# Side-chain substitutions in a minibinder against a bacterial HPr domain

A methionine next to an isoleucine, on a helical surface bearing three more methionines, distinguished the site examined here. The target was a bacterial HPr domain-containing protein, and the binder was a helical design of 67 residues.

Target sequence: MTRPSTENDYAERMVEIRHEEGLHMRPAMQFVDCANNFESQISVQKDTQIVDAKSIMQVTMLAATRGTILKCTARGRDAREAVETLAKILEEGIPPDKGQEKSKEKGPKPP

Starting binder: SPREKLIAKAEKILAPYNKVADKMEKKYKELKASGASPEAIEKLMEEMEPEVEKVLAVHKILAILRA

All structures and binding effects were calculated, and only experiments could confirm them. Substitutions were made in the binder, and each design was compared with the baseline, the best design up to that point.

## The end of the first helix

Tyr28→Gln produced a large predicted loss in binding. The tyrosine had packed against target Met29 and Ile56 and hydrogen-bonded to the Met29 backbone, whereas the glutamine design could not be placed reliably on the target. Glutamine can form hydrogen bonds but lacks a broad ring, which was probably needed to cover these hydrophobic side chains.

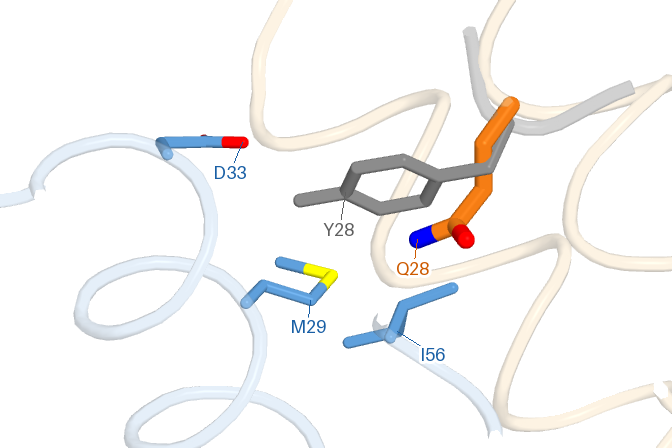
Tyr28→Gln, overlaid on the earlier pose, near target Met29, Asp33 and Ile56, with the old side chain gray, the new one orange and target residues blue. In every panel, a dashed line is a polar contact in that particular model; the text counts only contacts that most of the models share.

Lys29→Leu was predicted to weaken binding. The lysine had only grazed target Lys54, yet the leucine design had no dependable binding pose. A hydrophobic residue may have been ill suited to this polar edge, but so marginal a contact did not explain the loss.

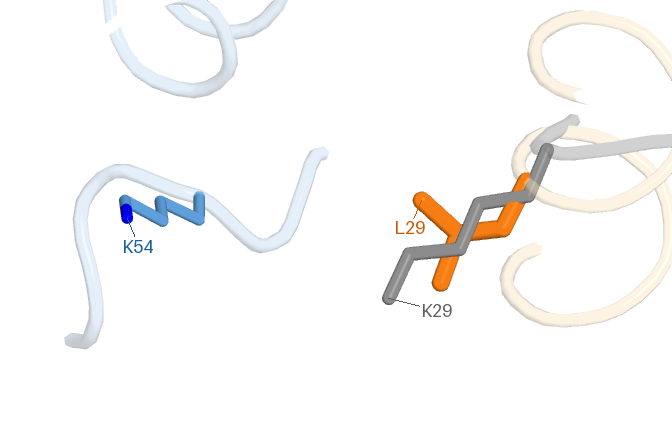
Lys29→Leu beside target Lys54.

With Lys32→Glu, predicted affinity fell sharply. The lysine had rested against target Asp33 and formed a salt bridge with it, and the model gave no clear placement after the substitution. Charge reversal presumably turned an attraction into repulsion between two carboxylates.

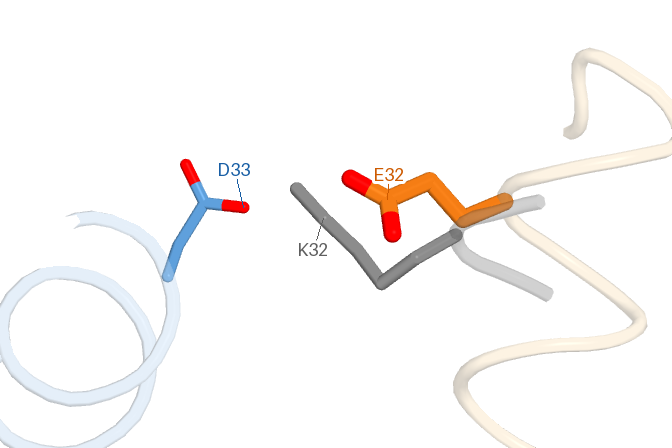
Lys32→Glu beside target Asp33.

## The middle of the second helix

Glu46→Leu left predicted binding essentially unchanged. Neither side chain made sustained contact with the target, so the added hydrophobic surface apparently had nothing to pack against. Glu46 was retained.

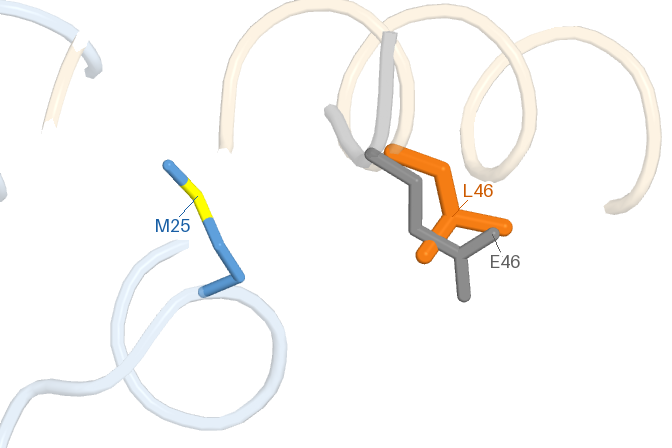
Glu46→Leu near target Met25.

Met45→Asn was expected to reduce affinity. The binder's methionine had lain against target Met25, Met29 and Ile56, while the asparagine design lacked a well-defined pose. A long, flexible, nonpolar side chain can mold itself to such a cluster, and a short amide was probably both too small and too polar to replace it.

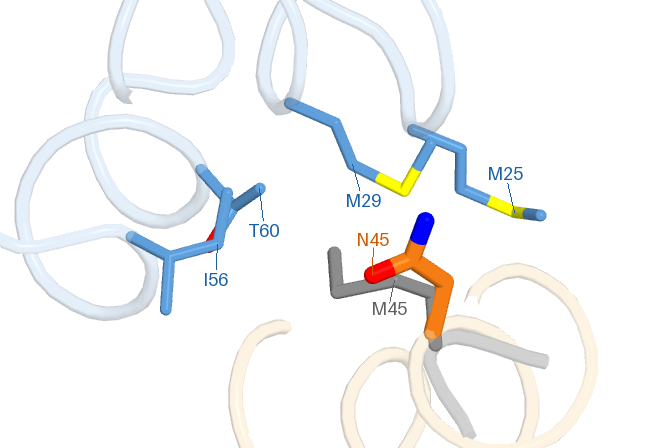
Met45→Asn, overlaid on the earlier pose, with target Met25, Met29, Ile56 and Thr60.

## The first helix beside target Ser55 to Met57

Together, Met24→Ile and Tyr28→Arg gave a predicted loss. Met24 had packed on target Met57, and Tyr28 on target Met29 and Ile56, but the new complex was too uncertain for contacts to be assigned. Either the shorter, branched isoleucine or the charged arginine could have disturbed this packing, and their effects could not be separated.

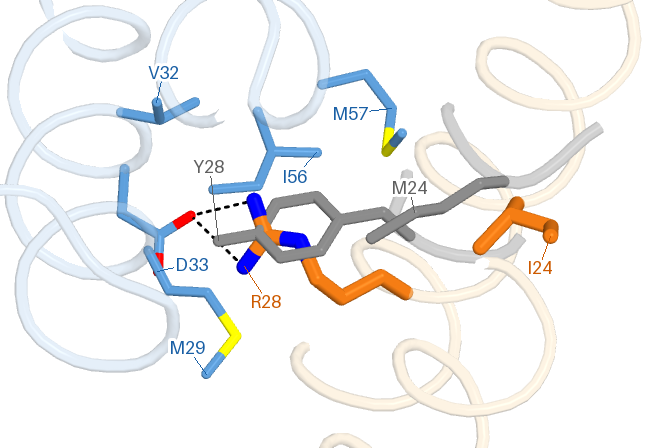
Met24→Ile and Tyr28→Arg with target Met29, Asp33, Ile56 and Met57.

Glu25→Asp improved predicted binding, and this design became the baseline. Like the glutamate, the aspartate hydrogen-bonded to target Ser55 and to the backbone of target Ile56 and Met57. It also packed against Met57, while binder Met45 exchanged its contact with target Ile56 for one with target Arg26.

A serine followed by free backbone NH groups at the start of a helix is a natural site for a carboxylate. With one methylene fewer, aspartate may have held the same hydrogen bonds at a lower cost in flexibility, or allowed a closer approach.

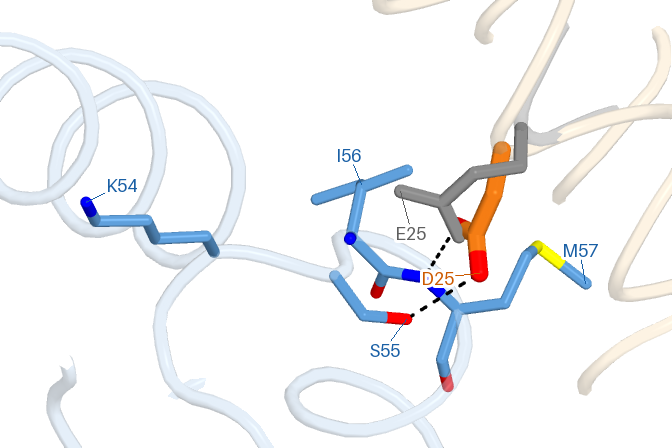
Glu25→Asp with target Lys54, Ser55, Ile56 and Met57.

The pair Asp25→Ala and Ile41→Phe was predicted to weaken binding severely, and no reliable pose was obtained. Alanine could make none of the aspartate's side-chain hydrogen bonds to target Ser55, Ile56 and Met57, whereas Ile41 had been only in faint contact with target Met29. Loss of the carboxylate was the likelier cause, although crowding by the phenylalanine could not be excluded.

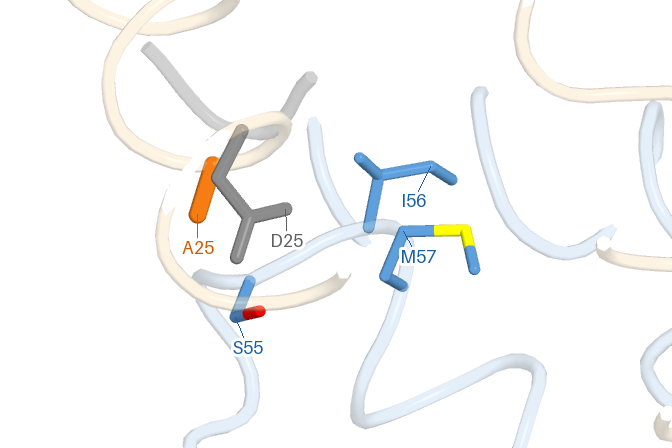
Asp25→Ala with target Ser55, Ile56 and Met57.

## Contacts along both helices

Combining Lys32→Glu with Ile41→Val led to a large predicted loss. The substitutions removed the salt bridge to target Asp33 and shortened a side chain that had scarcely reached target Met29, leaving the binder's position uncertain. The charge reversal alone had been similarly damaging in the starting design, so it was probably sufficient here.

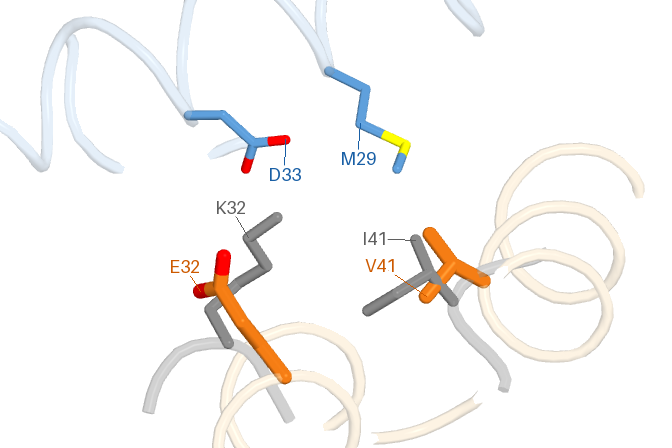
Lys32→Glu and Ile41→Val with target Met29 and Asp33.

Predicted affinity fell with Glu49→Trp. The glutamate had packed on target Met25, but the tryptophan lay against target Thr60 instead. Binder Met48 lost its contacts with target Met25 and Ile56, and binder Met45 moved from target Arg26 back to Ile56. The bulky indole appeared to gain one contact at the expense of the packing around it.

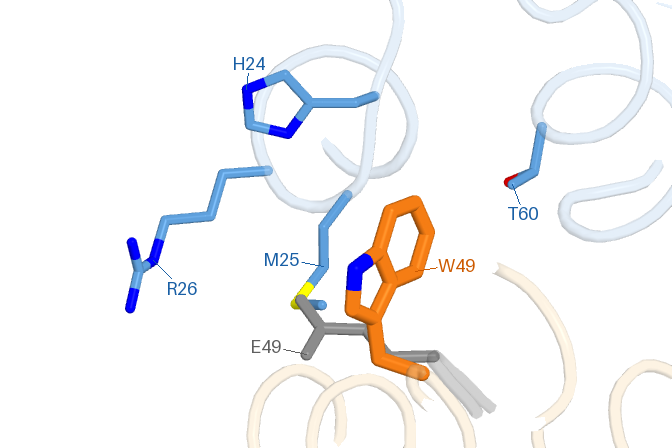
Glu49→Trp with target His24, Met25, Arg26 and Thr60.

Leu56→Met also reduced predicted binding. The leucine had packed on both target Met61 and Ala63, and the methionine kept only Ala63. Farther away, binder Asp25 lost its hydrogen bond to the target Met57 backbone and binder Met45 lost contact with target Arg26. This suggested that the branched shape of leucine helped to seat the binder in a way that hydrophobicity alone did not.

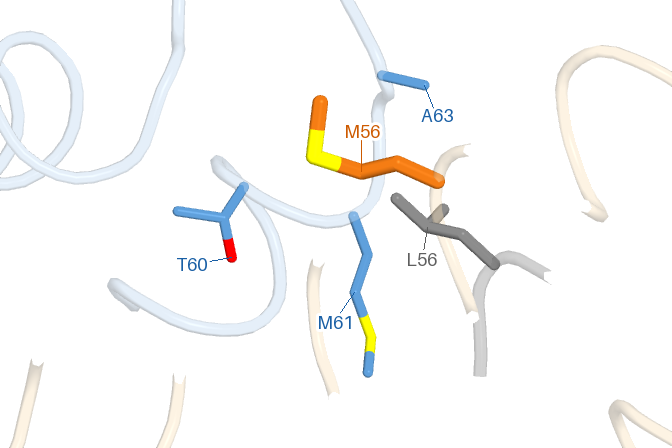
Leu56→Met with target Thr60, Met61 and Ala63.

Tyr28→Arg with Lys32→Leu was expected to reduce affinity greatly. In this baseline, Tyr28 packed on target Met29 and Ile56 and hydrogen-bonded to target Asp33, which also formed the salt bridge with Lys32. Both partners of Asp33 were thus replaced at once, and the model found no convincing pose. Arginine could in principle have supplied the missing positive charge, but it did not rescue the design, and neither substitution could be blamed alone.

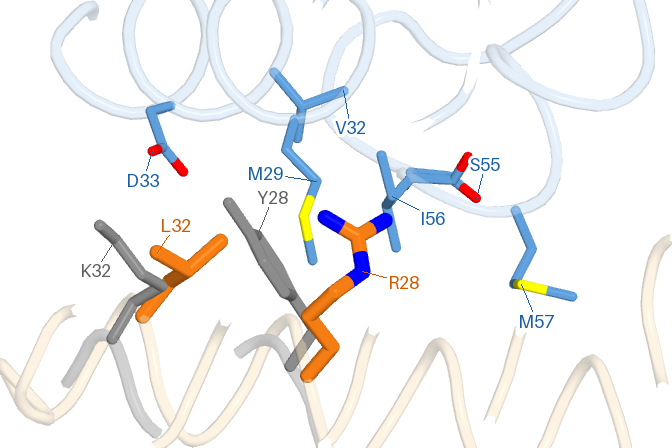
Tyr28→Arg and Lys32→Leu, overlaid on the earlier pose, with target Met29, Asp33, Ile56 and Met57.

Lys29→Ser had no appreciable effect on predicted binding and was not adopted. The weak contact with target Lys54 disappeared, and binder Tyr28 gained packing against target Asp33. The lysine itself therefore seemed dispensable, and the earlier loss with leucine more likely reflected something about leucine than removal of the charge.

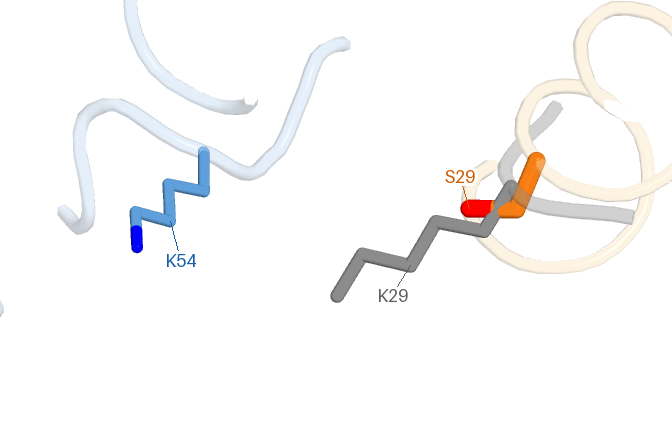
Lys29→Ser beside target Lys54.

## The surface from target Met61 to Asp33

His59→Arg and Lys60→Glu together produced a large predicted gain, and both were carried forward. Neither original residue had made steady contact with the target. Arg59 formed a hydrogen bond to the backbone of target Met61, Glu60 made no lasting contact, and binder Tyr28 gained packing on target Asp33.

The long arginine side chain is well suited to donating a hydrogen bond to a backbone carbonyl, which offered one explanation. Glu60 might also have contributed through overall charge or helix stability, and neither substitution was tested alone.

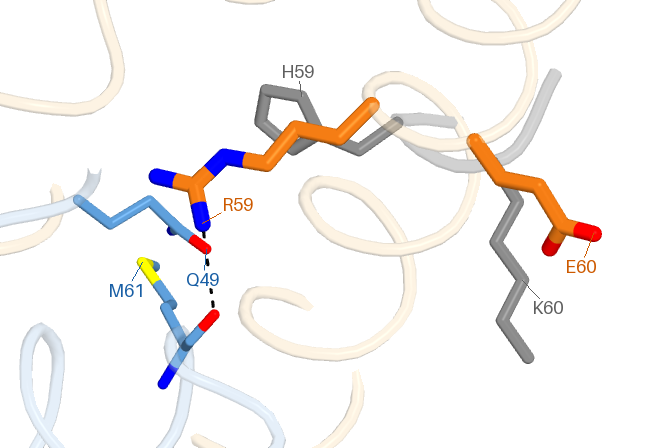
His59→Arg and Lys60→Glu with target Gln49 and Met61.

Tyr28→Phe was predicted to weaken binding. The ring still packed on target Met29 and Ile56, but the hydrogen bond and packing with target Asp33 were lost, as was the contact between binder Ile41 and target Met29. Because only the hydroxyl had been removed, this result pointed to a role for it. Taken with the glutamine design, it suggested that the position needed both an aromatic ring and a polar tip.

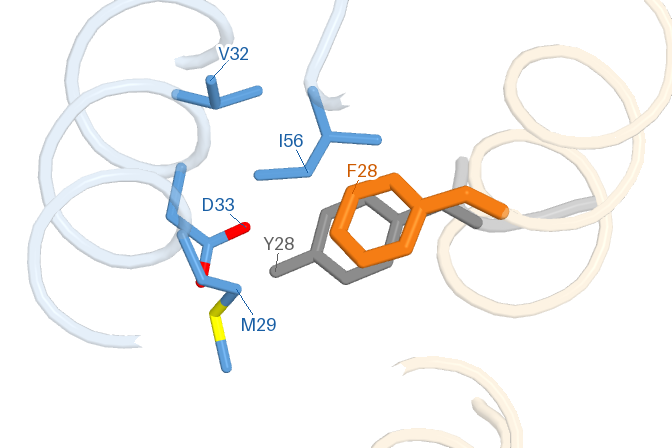
Tyr28→Phe with target Met29, Val32, Asp33 and Ile56.

Predicted affinity rose with Asn18→Leu, which entered the baseline. The asparagine had made no persistent contact, whereas the leucine packed on target Met61, and binder Ala21 now reached that methionine as well. At the other end of the site, Tyr28 lost its packing on target Asp33 but kept the hydrogen bond, and Ile41 lost contact with target Met29. Fuller burial of Met61, already contacted from the second helix, apparently outweighed these losses.

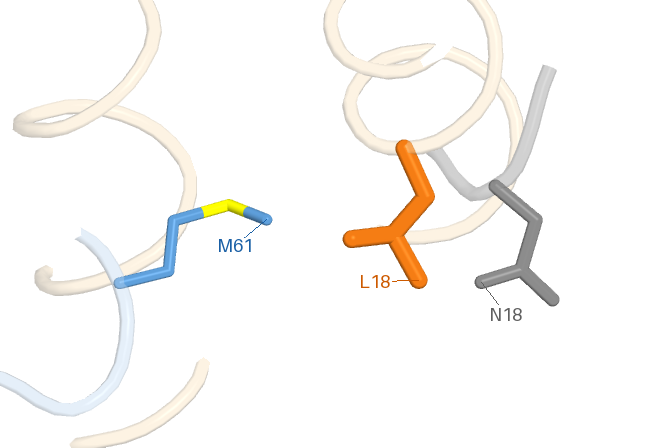
Asn18→Leu beside target Met61, with the earlier binder overlaid on the new pose.

Leu56→Phe caused a large drop in predicted affinity. Like methionine at this position, phenylalanine kept the contact with target Ala63 and lost the one with target Met61. The rigid ring probably fitted poorly where leucine had bridged the two, although the contacts alone did not account for the size of the loss.

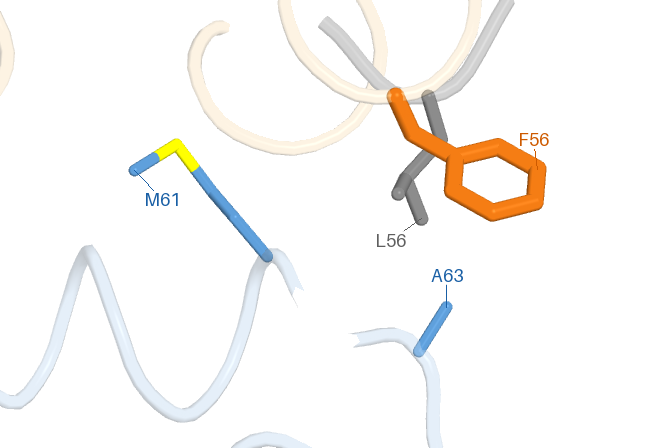
Leu56→Phe with target Met61 and Ala63.

With Asp22→Ala and Met24→Leu, predicted binding stayed about the same, and the baseline was kept. Position 22 had no steady contact in either form, and Leu24 packed on target Met57 as the methionine had. Barring offsetting effects, either nonpolar side chain appeared adequate there.

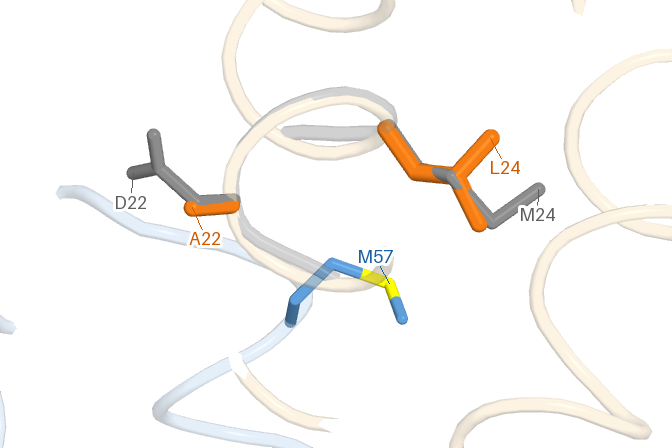
Met24→Leu and Asp22→Ala with target Met57.

## The complete interface

The best design carried Asn18→Leu, Glu25→Asp, His59→Arg and Lys60→Glu. It had a confidently modelled interface and a large predicted gain in binding over the starting design. The Arg59 hydrogen bond was not among its steady contacts, so the basis of the gain from that pair remained uncertain.

Final binder: SPREKLIAKAEKILAPYLKVADKMDKKYKELKASGASPEAIEKLMEEMEPEVEKVLAVREILAILRA

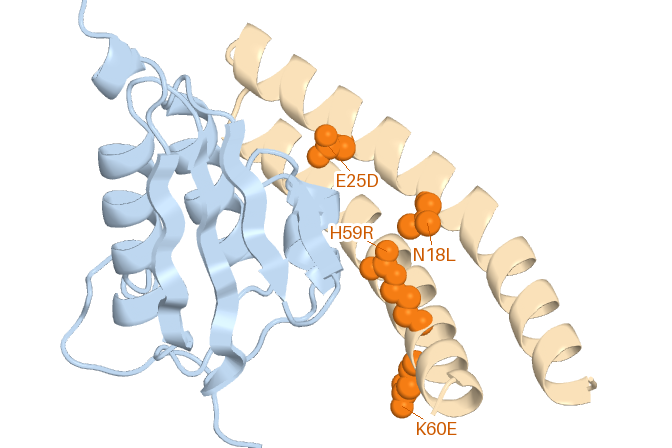
The final complex, with the target pale blue, the binder pale orange and side chains that differ from the start shown as orange spheres.

## What the predictions favored

The predictions favored close nonpolar packing over the target's methionines. Binder Leu18, Ala21, Val52, Val55 and Leu56 surrounded target Met61, while Ala21, Met24, Met48 and Val52 met target Met57. Binder Met45 covered target Met25 and Met29. Shape mattered as well as hydrophobicity: leucine was preferred to methionine and phenylalanine at binder position 56, although position 24 appeared to accept leucine in place of methionine.

The favored polar side chains were a short carboxylate at binder position 25, facing target Ser55 and the adjacent backbone, and a tyrosine at 28, with its ring on target Met29 and Ile56 and its hydroxyl at target Asp33. A lysine at 32 paired with the same aspartate, and Arg59 and Glu60 were favored as a pair. Binder Glu42 formed a salt bridge with target Arg26 but was never varied.

The predictions disfavored a negative charge opposite target Asp33, loss of the Tyr28 ring or hydroxyl, a short polar residue at binder position 45, and a bulky aromatic at 49 or 56. Introducing leucine helped at position 18, where it reached a target methionine, but did nothing at 46 and was unfavorable at 29.